Q: The target is a putative toxin from a toxin-antitoxin system, a PIN-family protein from Chloroflexota, and the binder is a 74-residue minibinder. What kind of protein is this, and what does the binder face?
Target sequence: MRIVLDTNVLVSALVAAKSAPAQILARCHSGELELVASPDSLAELRRVLHYPHIRKRLTYSDEQIEGYVAYLEQTAVLLTPTITVQAVPGDPDDDLFVALALEAQAPYLVSGDKHLLSVGHYAGVTILKPAAFLQLWQTLHPEPE
Starting binder sequence: NDSDEEIEEALRRLARRQERRVARALRKFVRQVREAIEAGESIAKIRRLYLIFEFTLIFNAQEFEISAEQILSQ

Predicted structure:
């Protein structure tokens, strides 16, 4: 199953190794989920990881932070959306995540951002919080395999 | 007892999966480095392969830890 994670989910996955974002990324790493990303969203991730209030929470070196981004670039399904949407009123920059999910045919976009979450659903894409996605995933794919 | 035996078997399966994943990551890294050298790639590109390999191992370890905790909390 393909999934899109917004930038803050990917940041949280690195900051908090046992968080819901980290558990979702672990499912992407195992191959149970296919992470979809774009060159632009990964460039944004690289910038955000160096913001002072984020950087101080990381125990990784600058080289290791680059390793995280490079890992995602190699392992994710990389797409540049060719479609344009107007899905997120009040935050058109978040439209790119919805467009990415549509282009990749990803049924889920995982976000903690209130603007994305207020949309809820768009053209077959369900937008939900990390903890809500994990609960849904466990219902659809009961563990212990 | 039966539940302790089930937990032990689940942990053994998890450990074997982890060993295979680490071995696969190492083999992929060695192959990619060999291919990069044969293609005349820059040292910067080979270093990028190492950084990717390093994070692959970090996430292998994190996934193992999450899965082990889930088994132990069932």
């Amino acid at each position: 199953m393909r999934i899109v994670l917004d930038t803050n989910v990917l940041v949280s996955a690195l900051v908090a190794a046992k968080s819901a974002p980290a558990q979702i990324l672990a499912r992407c790493h195992s191959g149970e989920l296919e992470l979809v990303a774009s060159p632009d969203s990964l460039a944004e991730l690289r910038r955000v990881l160096h913001y002072p209030h984020i950087r101080k929470r990381l125990t990784y070196s600058d080289e290791q932070i680059e390793g995280y981004v490079a890992y995602l670039e190699q392992t994710a399904v990389l797409l540049t959306p060719t479609i344009t949407v107007q899905a997120v009123p009040g935050d058109p920059d978040d439209d790119l995540f919805v467009a990415l999910a549509l282009e990749a045919q990803a049924p889920y976009l995982v976000s903690g951002d209130k603007h994305l979450l207020s949309v809820g659903h768009y053209a077959g894409v369900t937008i939900l919080k990390p903890a809500a996605f994990l609960q849904l995933w466990q219902t659809l794919h009961p563990e212990p395999e | 007892n039966d539940s302790d035996e089930e937990i032990e078997e689940a942990l053994r399966r998890l450990a074997r999966r982890q060993e295979r994943r680490v071995a696969r990551a190492l083999r992929k890294f060695v192959r990619q480095v060999r291919e990069a050298i044969e293609a005349g790639e820059s040292i910067a590109k080979i270093r990028r392969l190492y950084l990717i390999f390093e994070f692959t191992l970090i996430f292998n370890a994190q996934e193992f830890e999450i899965s082990a905790e889930q088994i132990l909390s069932q």

A: PIN domains are typically nucleases, and the sequence here may be one domain of a longer protein. Its site is mostly helical. Apolar and aromatic residues (L14, A22, L25, A26, Y68, A70, Y71) lie among polar and charged ones (Q23, R27, H29, E32, E63, Q64, Q74). The binder meets it mainly through helix 2, where F55 and F59 cover the aromatic patch, I52 sits on A70, Y71 and Q74, and R47 pairs with target E63. Helix 1 adds R21, at H29 and S30, and Q32, at Q74. Structures and changes in affinity alike are computed here; nothing is measured.

Q: Take the mutant with swaps T56A and I66A, both in helix 2. How does it compare with the parent sequence?

A: Predicted affinity is lower, so the parent sequence stays. T56 only grazes target H29 and Y71, while A56 makes a backbone hydrogen bond to H29. Residue 66 lies on target Q23 either way. Elsewhere, N60 loses its backbone hydrogen bond to H29 and binder E63 leaves S30. Contacts move more than they vanish, so they don't clearly explain the drop.

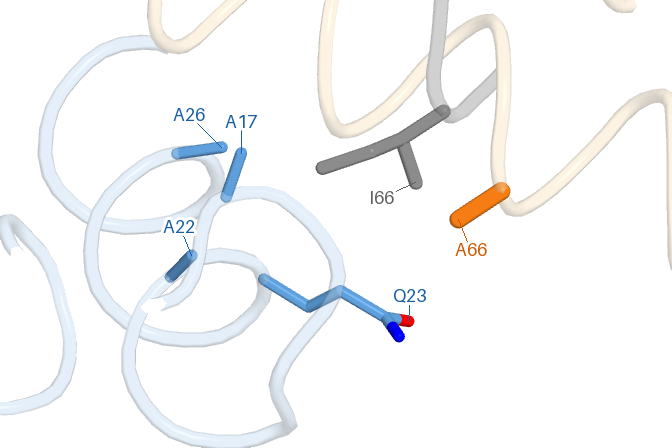
The I66A swap, with the old side chain in gray, the new one in orange and target residues A17, A22, Q23 and A26 in blue. The close-ups each come from a single predicted structure, whose polar contacts are dashed; the text counts only contacts that most of the models share.

Q: What about K28L in helix 1 with L51Q in helix 2?

A: This mutant also has lower predicted affinity, and neither swap is kept. K28 has only a marginal contact with target Q74, and L28 has none. L51 rests on target E63, but Q51 merely grazes it, and R48 loses its packing on A70. Weaker packing around residue 51 is a likely reason, though K28L may contribute.

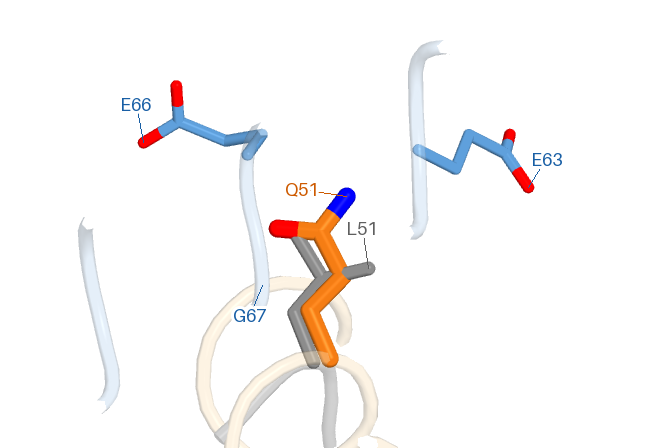
The L51Q swap, near target residues E63, E66 and G67.

Q: And I52P with T56I, again in helix 2?

A: Predicted affinity is much lower, and the parent sequence is unchanged. I52 packs on target A70, Y71 and Q74, and T56 sits at the edge of H29 and Y71. The mutant can't be placed reliably on the target, so its new contacts can't be read. Proline disrupts helices, which probably matters more here than any single lost contact.

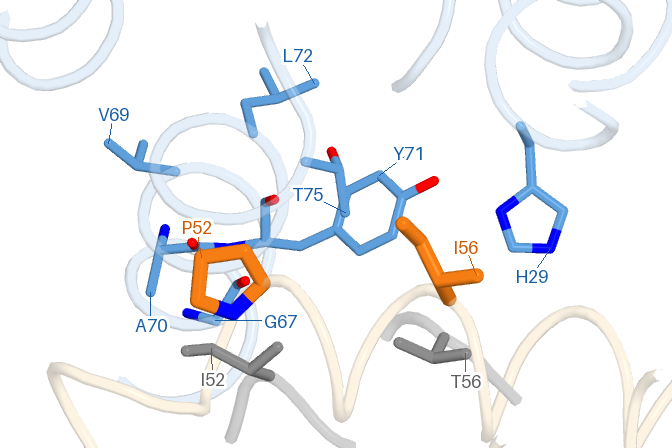
The I52P and T56I swaps, laid onto the earlier design's pose near target residues H29, A70 and Y71.

Q: Next come R21K in helix 1 and I66V in helix 2. What happens?

A: Little changes: predicted affinity is about the same, and the parent sequence remains. R21 hydrogen-bonds to target H29 and packs on S30, whereas K21 holds no steady contact. V66 also loses I66's contact with Q23. Since the prediction barely moves, those contacts probably contribute little in this setting.

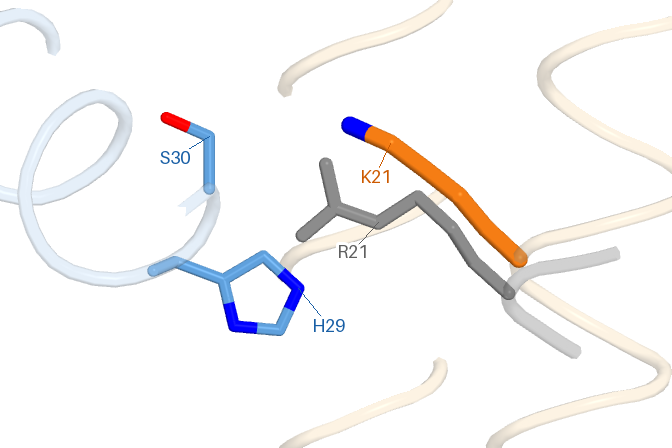
The R21K swap, near target residues H29 and S30.

Q: T56A returns, now paired with Q62V in helix 2. What does this mutant do?

A: Its predicted affinity is higher, and both swaps carry forward into a new parent sequence. Q62 only skims target A17 and Y60, while V62 packs on A26. A56 makes the backbone hydrogen bond to H29, F59 also reaches A26, and L51 reaches Q64. An apolar valine suits an alanine surface, a plausible source of the gain, but the two swaps aren't separated.

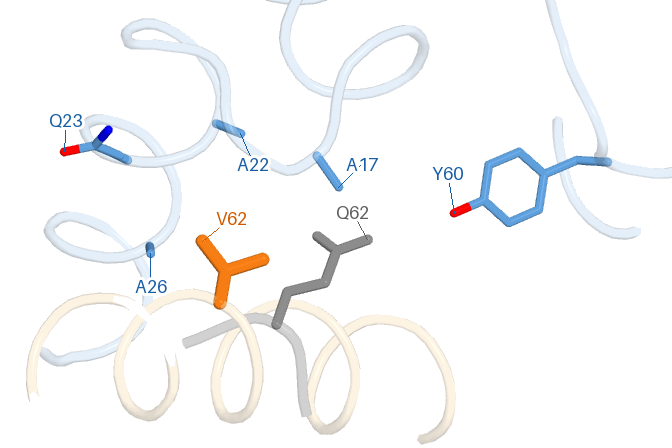
The Q62V swap, near target residues A17, A22, Q23, A26 and Y60.

Q: On that parent sequence, what do L51R and E54A do in helix 2?

A: They leave predicted affinity much lower, so both are dropped. L51 packs on target E63 and Q64; R51 keeps only E63. E54's faint contact with Q64 disappears in A54. Meanwhile R47 loses its salt bridge with target E63. A second positive charge nearby may disturb that pairing, though E54A isn't ruled out.

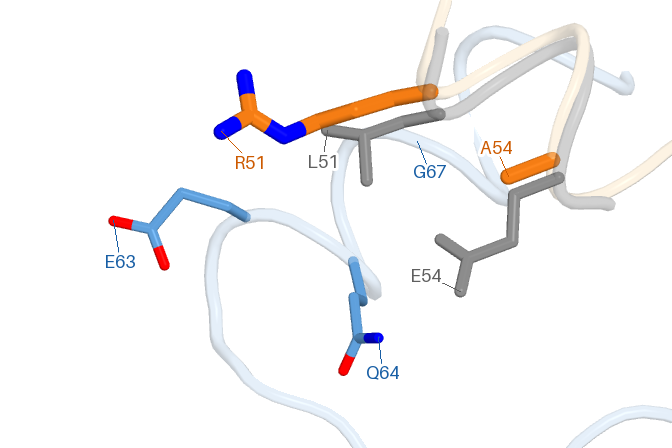
The L51R and E54A swaps, near target residues E63, Q64 and G67.

Q: What about R21S in helix 1 with F55Y in helix 2?

A: Much lower predicted affinity again, and neither swap is kept. In the current parent sequence R21 packs on target S30; S21 just grazes H29. F55 sits among L14, Y60, Q64, G67, Y68 and Y71. Y55 keeps most of that and hydrogen-bonds to the backbone of Q64, but loses Y60. Tyrosine's polar hydroxyl may fit this largely apolar pocket poorly, though R21S could share the blame.

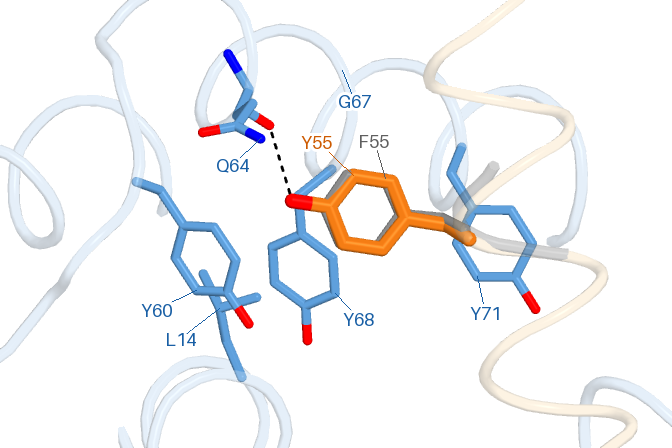
The F55Y swap, near target residues L14, Y60, Q64, G67, Y68 and Y71.

Q: Now R21M in helix 1 with I66A in helix 2?

A: Predicted affinity is higher, and this mutant becomes the parent sequence, carrying M21 and A66 alongside A56 and V62. M21 packs on target S30 as R21 does, and A66 still touches Q23. The new contacts lie elsewhere: V62 extends onto A22 and Q23, and R17 forms a salt bridge with E32. The smaller A66 may leave V62 more room, but the separate effects are unknown.

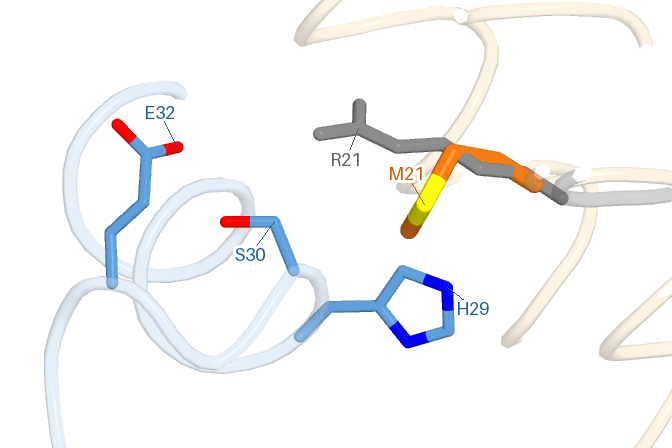
The R21M swap, near target residues H29, S30 and E32.

Q: What follows from R17A in helix 1 with A66V in helix 2?

A: A lower predicted affinity, so the parent sequence holds. R17 has a salt bridge with target E32, and A17 has no steady contact. V66 stays on Q23, while Q70 loses E143. Losing a positive charge opposite a glutamate is the likeliest reason, though A66V is part of the same mutant.

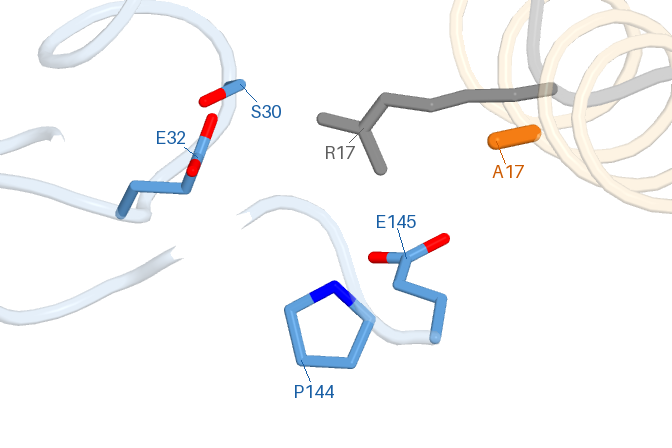
The R17A swap, near target residues S30, E32, P144 and E145.

Q: And E54L with E65L, both in helix 2?

A: Here too predicted affinity is lower, and both swaps are left out. E54 brushes target Q64 and E65 brushes K18; neither leucine makes a steady contact. Q70 also loses its packing on E143. These are small changes, and they don't fully explain the result.

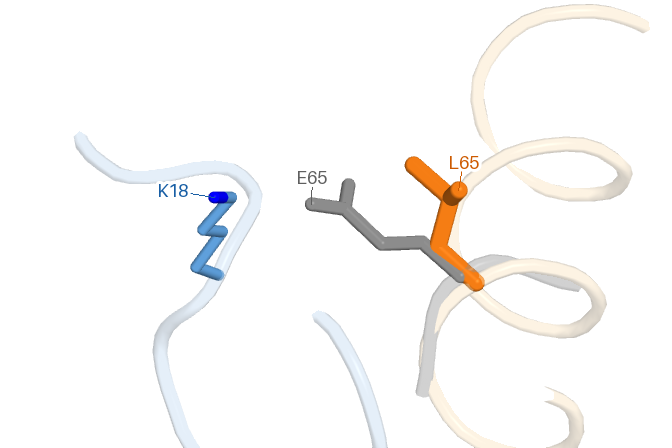
The E65L swap, near target residue K18.

Q: How does the mutant with R48K and F59E in helix 2 fare?

A: Badly: predicted affinity is much lower, and the parent sequence stays. K48 packs on target A70 just as R48 does. F59 covers L25, A26, H29, Y68 and Y71, but E59 loses A26 and Y68. A charged side chain probably suits this apolar, aromatic patch poorly, which makes F59E the likelier culprit without proving it.

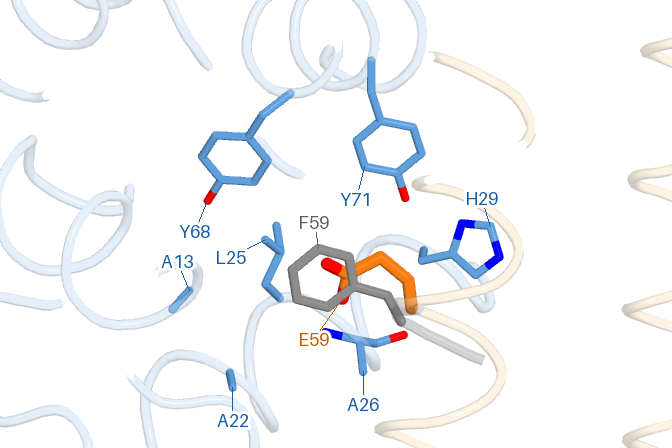
The F59E swap, near target residues A13, A22, L25, A26, H29, Y68 and Y71.

Q: Then L51H and A56S, also in helix 2?

A: Predicted affinity is essentially unchanged, and neither swap is adopted. H51 packs on target E63 and Q64 as L51 does, and S56 keeps the backbone hydrogen bond to H29. Preserved contacts at both positions probably account for the flat result.

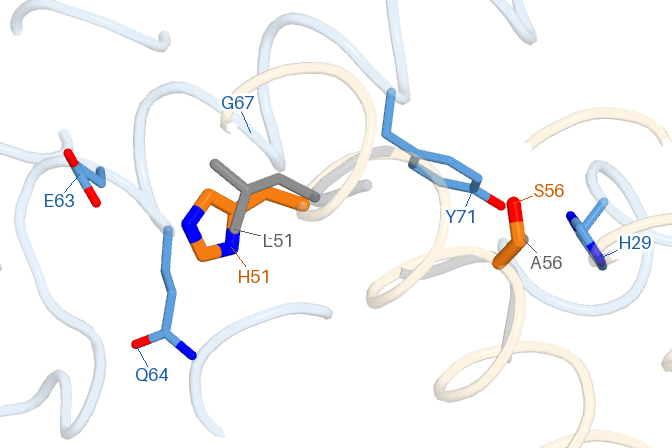
The L51H and A56S swaps, near target residues H29, E63, Q64, G67 and Y71.

Q: What about R24S in helix 1 with I52Q in helix 2?

A: Predicted affinity is much lower, and both swaps are rejected. Residue 24 has no steady target contact before or after. I52 packs on target A70 and Y71, while Q52 keeps only A70; Q32 also loses its hydrogen bond to Q74. Polar glutamine is probably a poor replacement for isoleucine here.

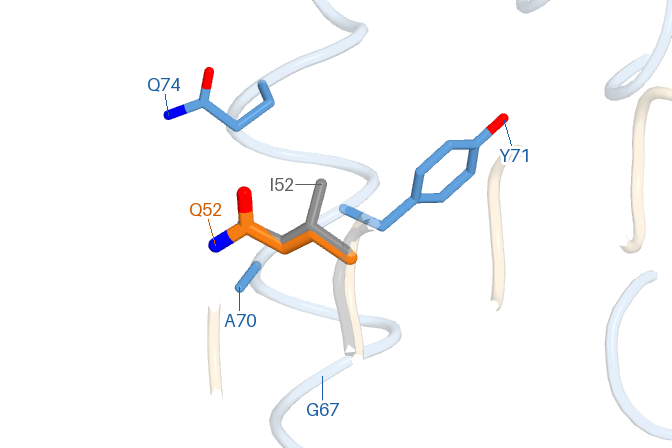
The I52Q swap, near target residues G67, A70, Y71 and Q74.

Q: And K28I in helix 1 with I52T in helix 2?

A: This mutant falls to much lower predicted affinity, leaving the parent sequence in place. K28 packs on target Q74, but I28 finds no steady contact. T52 keeps Y71 and loses A70. Threonine is smaller and more polar than isoleucine, a likely handicap, though the loss at residue 28 may add to it.

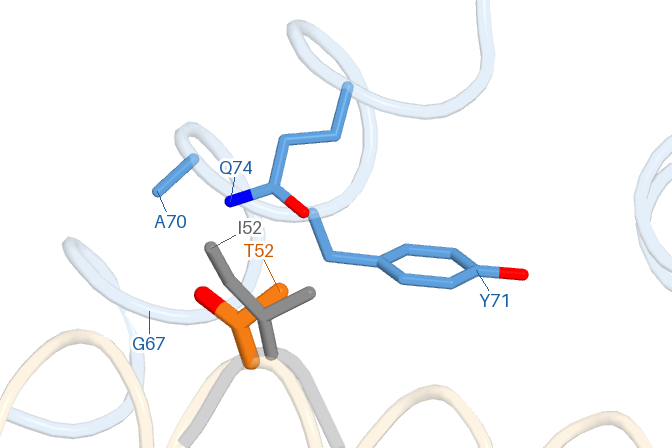
The I52T swap, near target residues G67, A70, Y71 and Q74.

Q: What do E54S and A56Q do together in helix 2?

A: They bring lower predicted affinity, so neither is kept. S54 loses E54's faint touch on target Q64. Q56 keeps the backbone hydrogen bond to H29 and adds packing on H29 and Y71, yet Q32 loses Q74 and Q70 loses E143. The contacts are mixed and don't settle the cause.

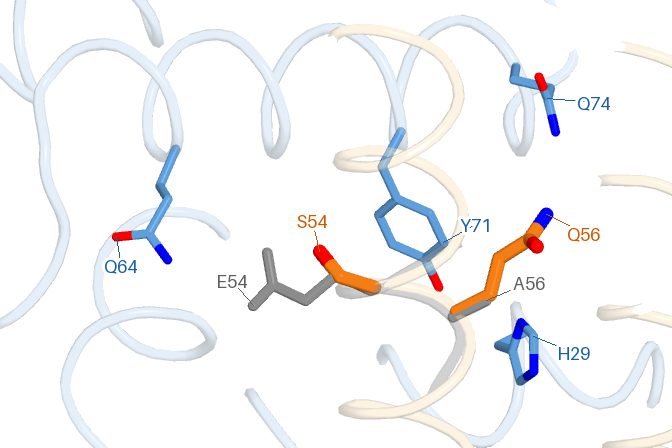
The A56Q and E54S swaps, near target residues H29, Q64, Y71 and Q74.

Q: How about E54S with E65P in helix 2?

A: Predicted affinity is much lower, and the parent sequence stands. Neither S54 nor P65 has a steady target contact, and the glutamates they replace have only faint ones. So the direct contacts say little; proline's disruption of the helix is the probable reason.

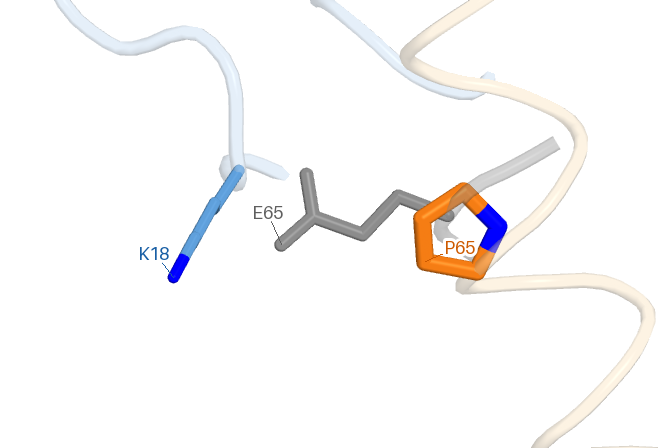
The E65P swap, near target residue K18.

Q: And E63F with A66I, still in helix 2?

A: Predicted affinity is about the same, and the parent sequence is retained. Binder E63 packs on target A26 and pairs with R27, but also sits near the like-charged E32. F63 gives these up and packs on S30. I66 stays on Q23, while V62 loses A22 and Q23. Losing both a favorable and an unfavorable charge contact may roughly balance out.

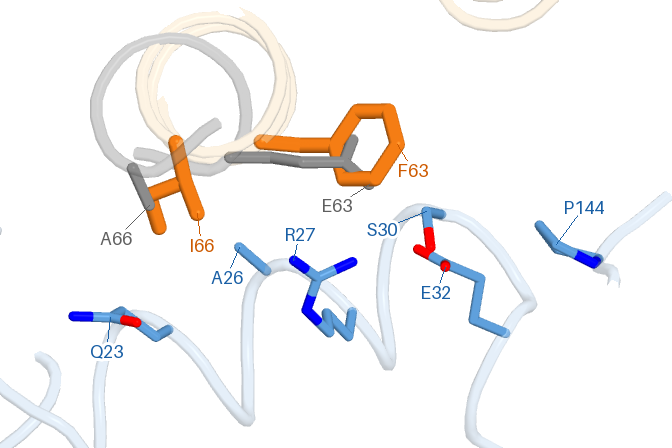
The E63F and A66I swaps, near target residues Q23, A26, R27, S30, E32 and P144.

Q: Which sequence is the overall best, then?

A: It is the parent sequence carrying R21M, T56A, Q62V and I66A, and its predicted affinity is far higher than the starting design's.
Final binder sequence: NDSDEEIEEALRRLARRQERMVARALRKFVRQVREAIEAGESIAKIRRLYLIFEFALIFNAVEFEASAEQILSQ

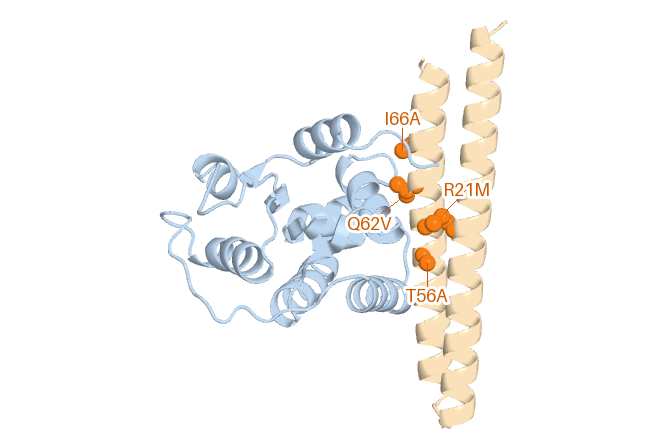
The whole final complex, with the target in pale blue, the binder in pale orange and the side chains that differ from the start as orange spheres.

Q: What does this target want from a binder?

A: The predictions favor a helix 2 with an apolar, aromatic face. I52 belongs over target A70 and Y71: glutamine, threonine and proline there all come with much lower predicted affinity, each alongside another swap. F55 and F59 fill the patch around Y68 and Y71, where tyrosine at 55 and glutamate at 59 look unfavorable, with the same caveat. V62 suits A22, Q23 and A26.

Charge matters at the edges. R47 faces target E63 and R17 faces E32, so positive side chains fit both. At 51, leucine or histidine seems acceptable, while arginine and glutamine appear in weaker mutants. K28 touches Q74, and both mutants that replace it are weaker, but never with that swap alone.

Other positions are more forgiving. Residue 21 accepts lysine or methionine in some pairings, 56 accepts alanine or serine, and 66 accepts several apolar sizes, depending on its partners. Above all, the predictions advise against proline within helix 2, and against trading the apolar side chains at its center for polar or charged ones.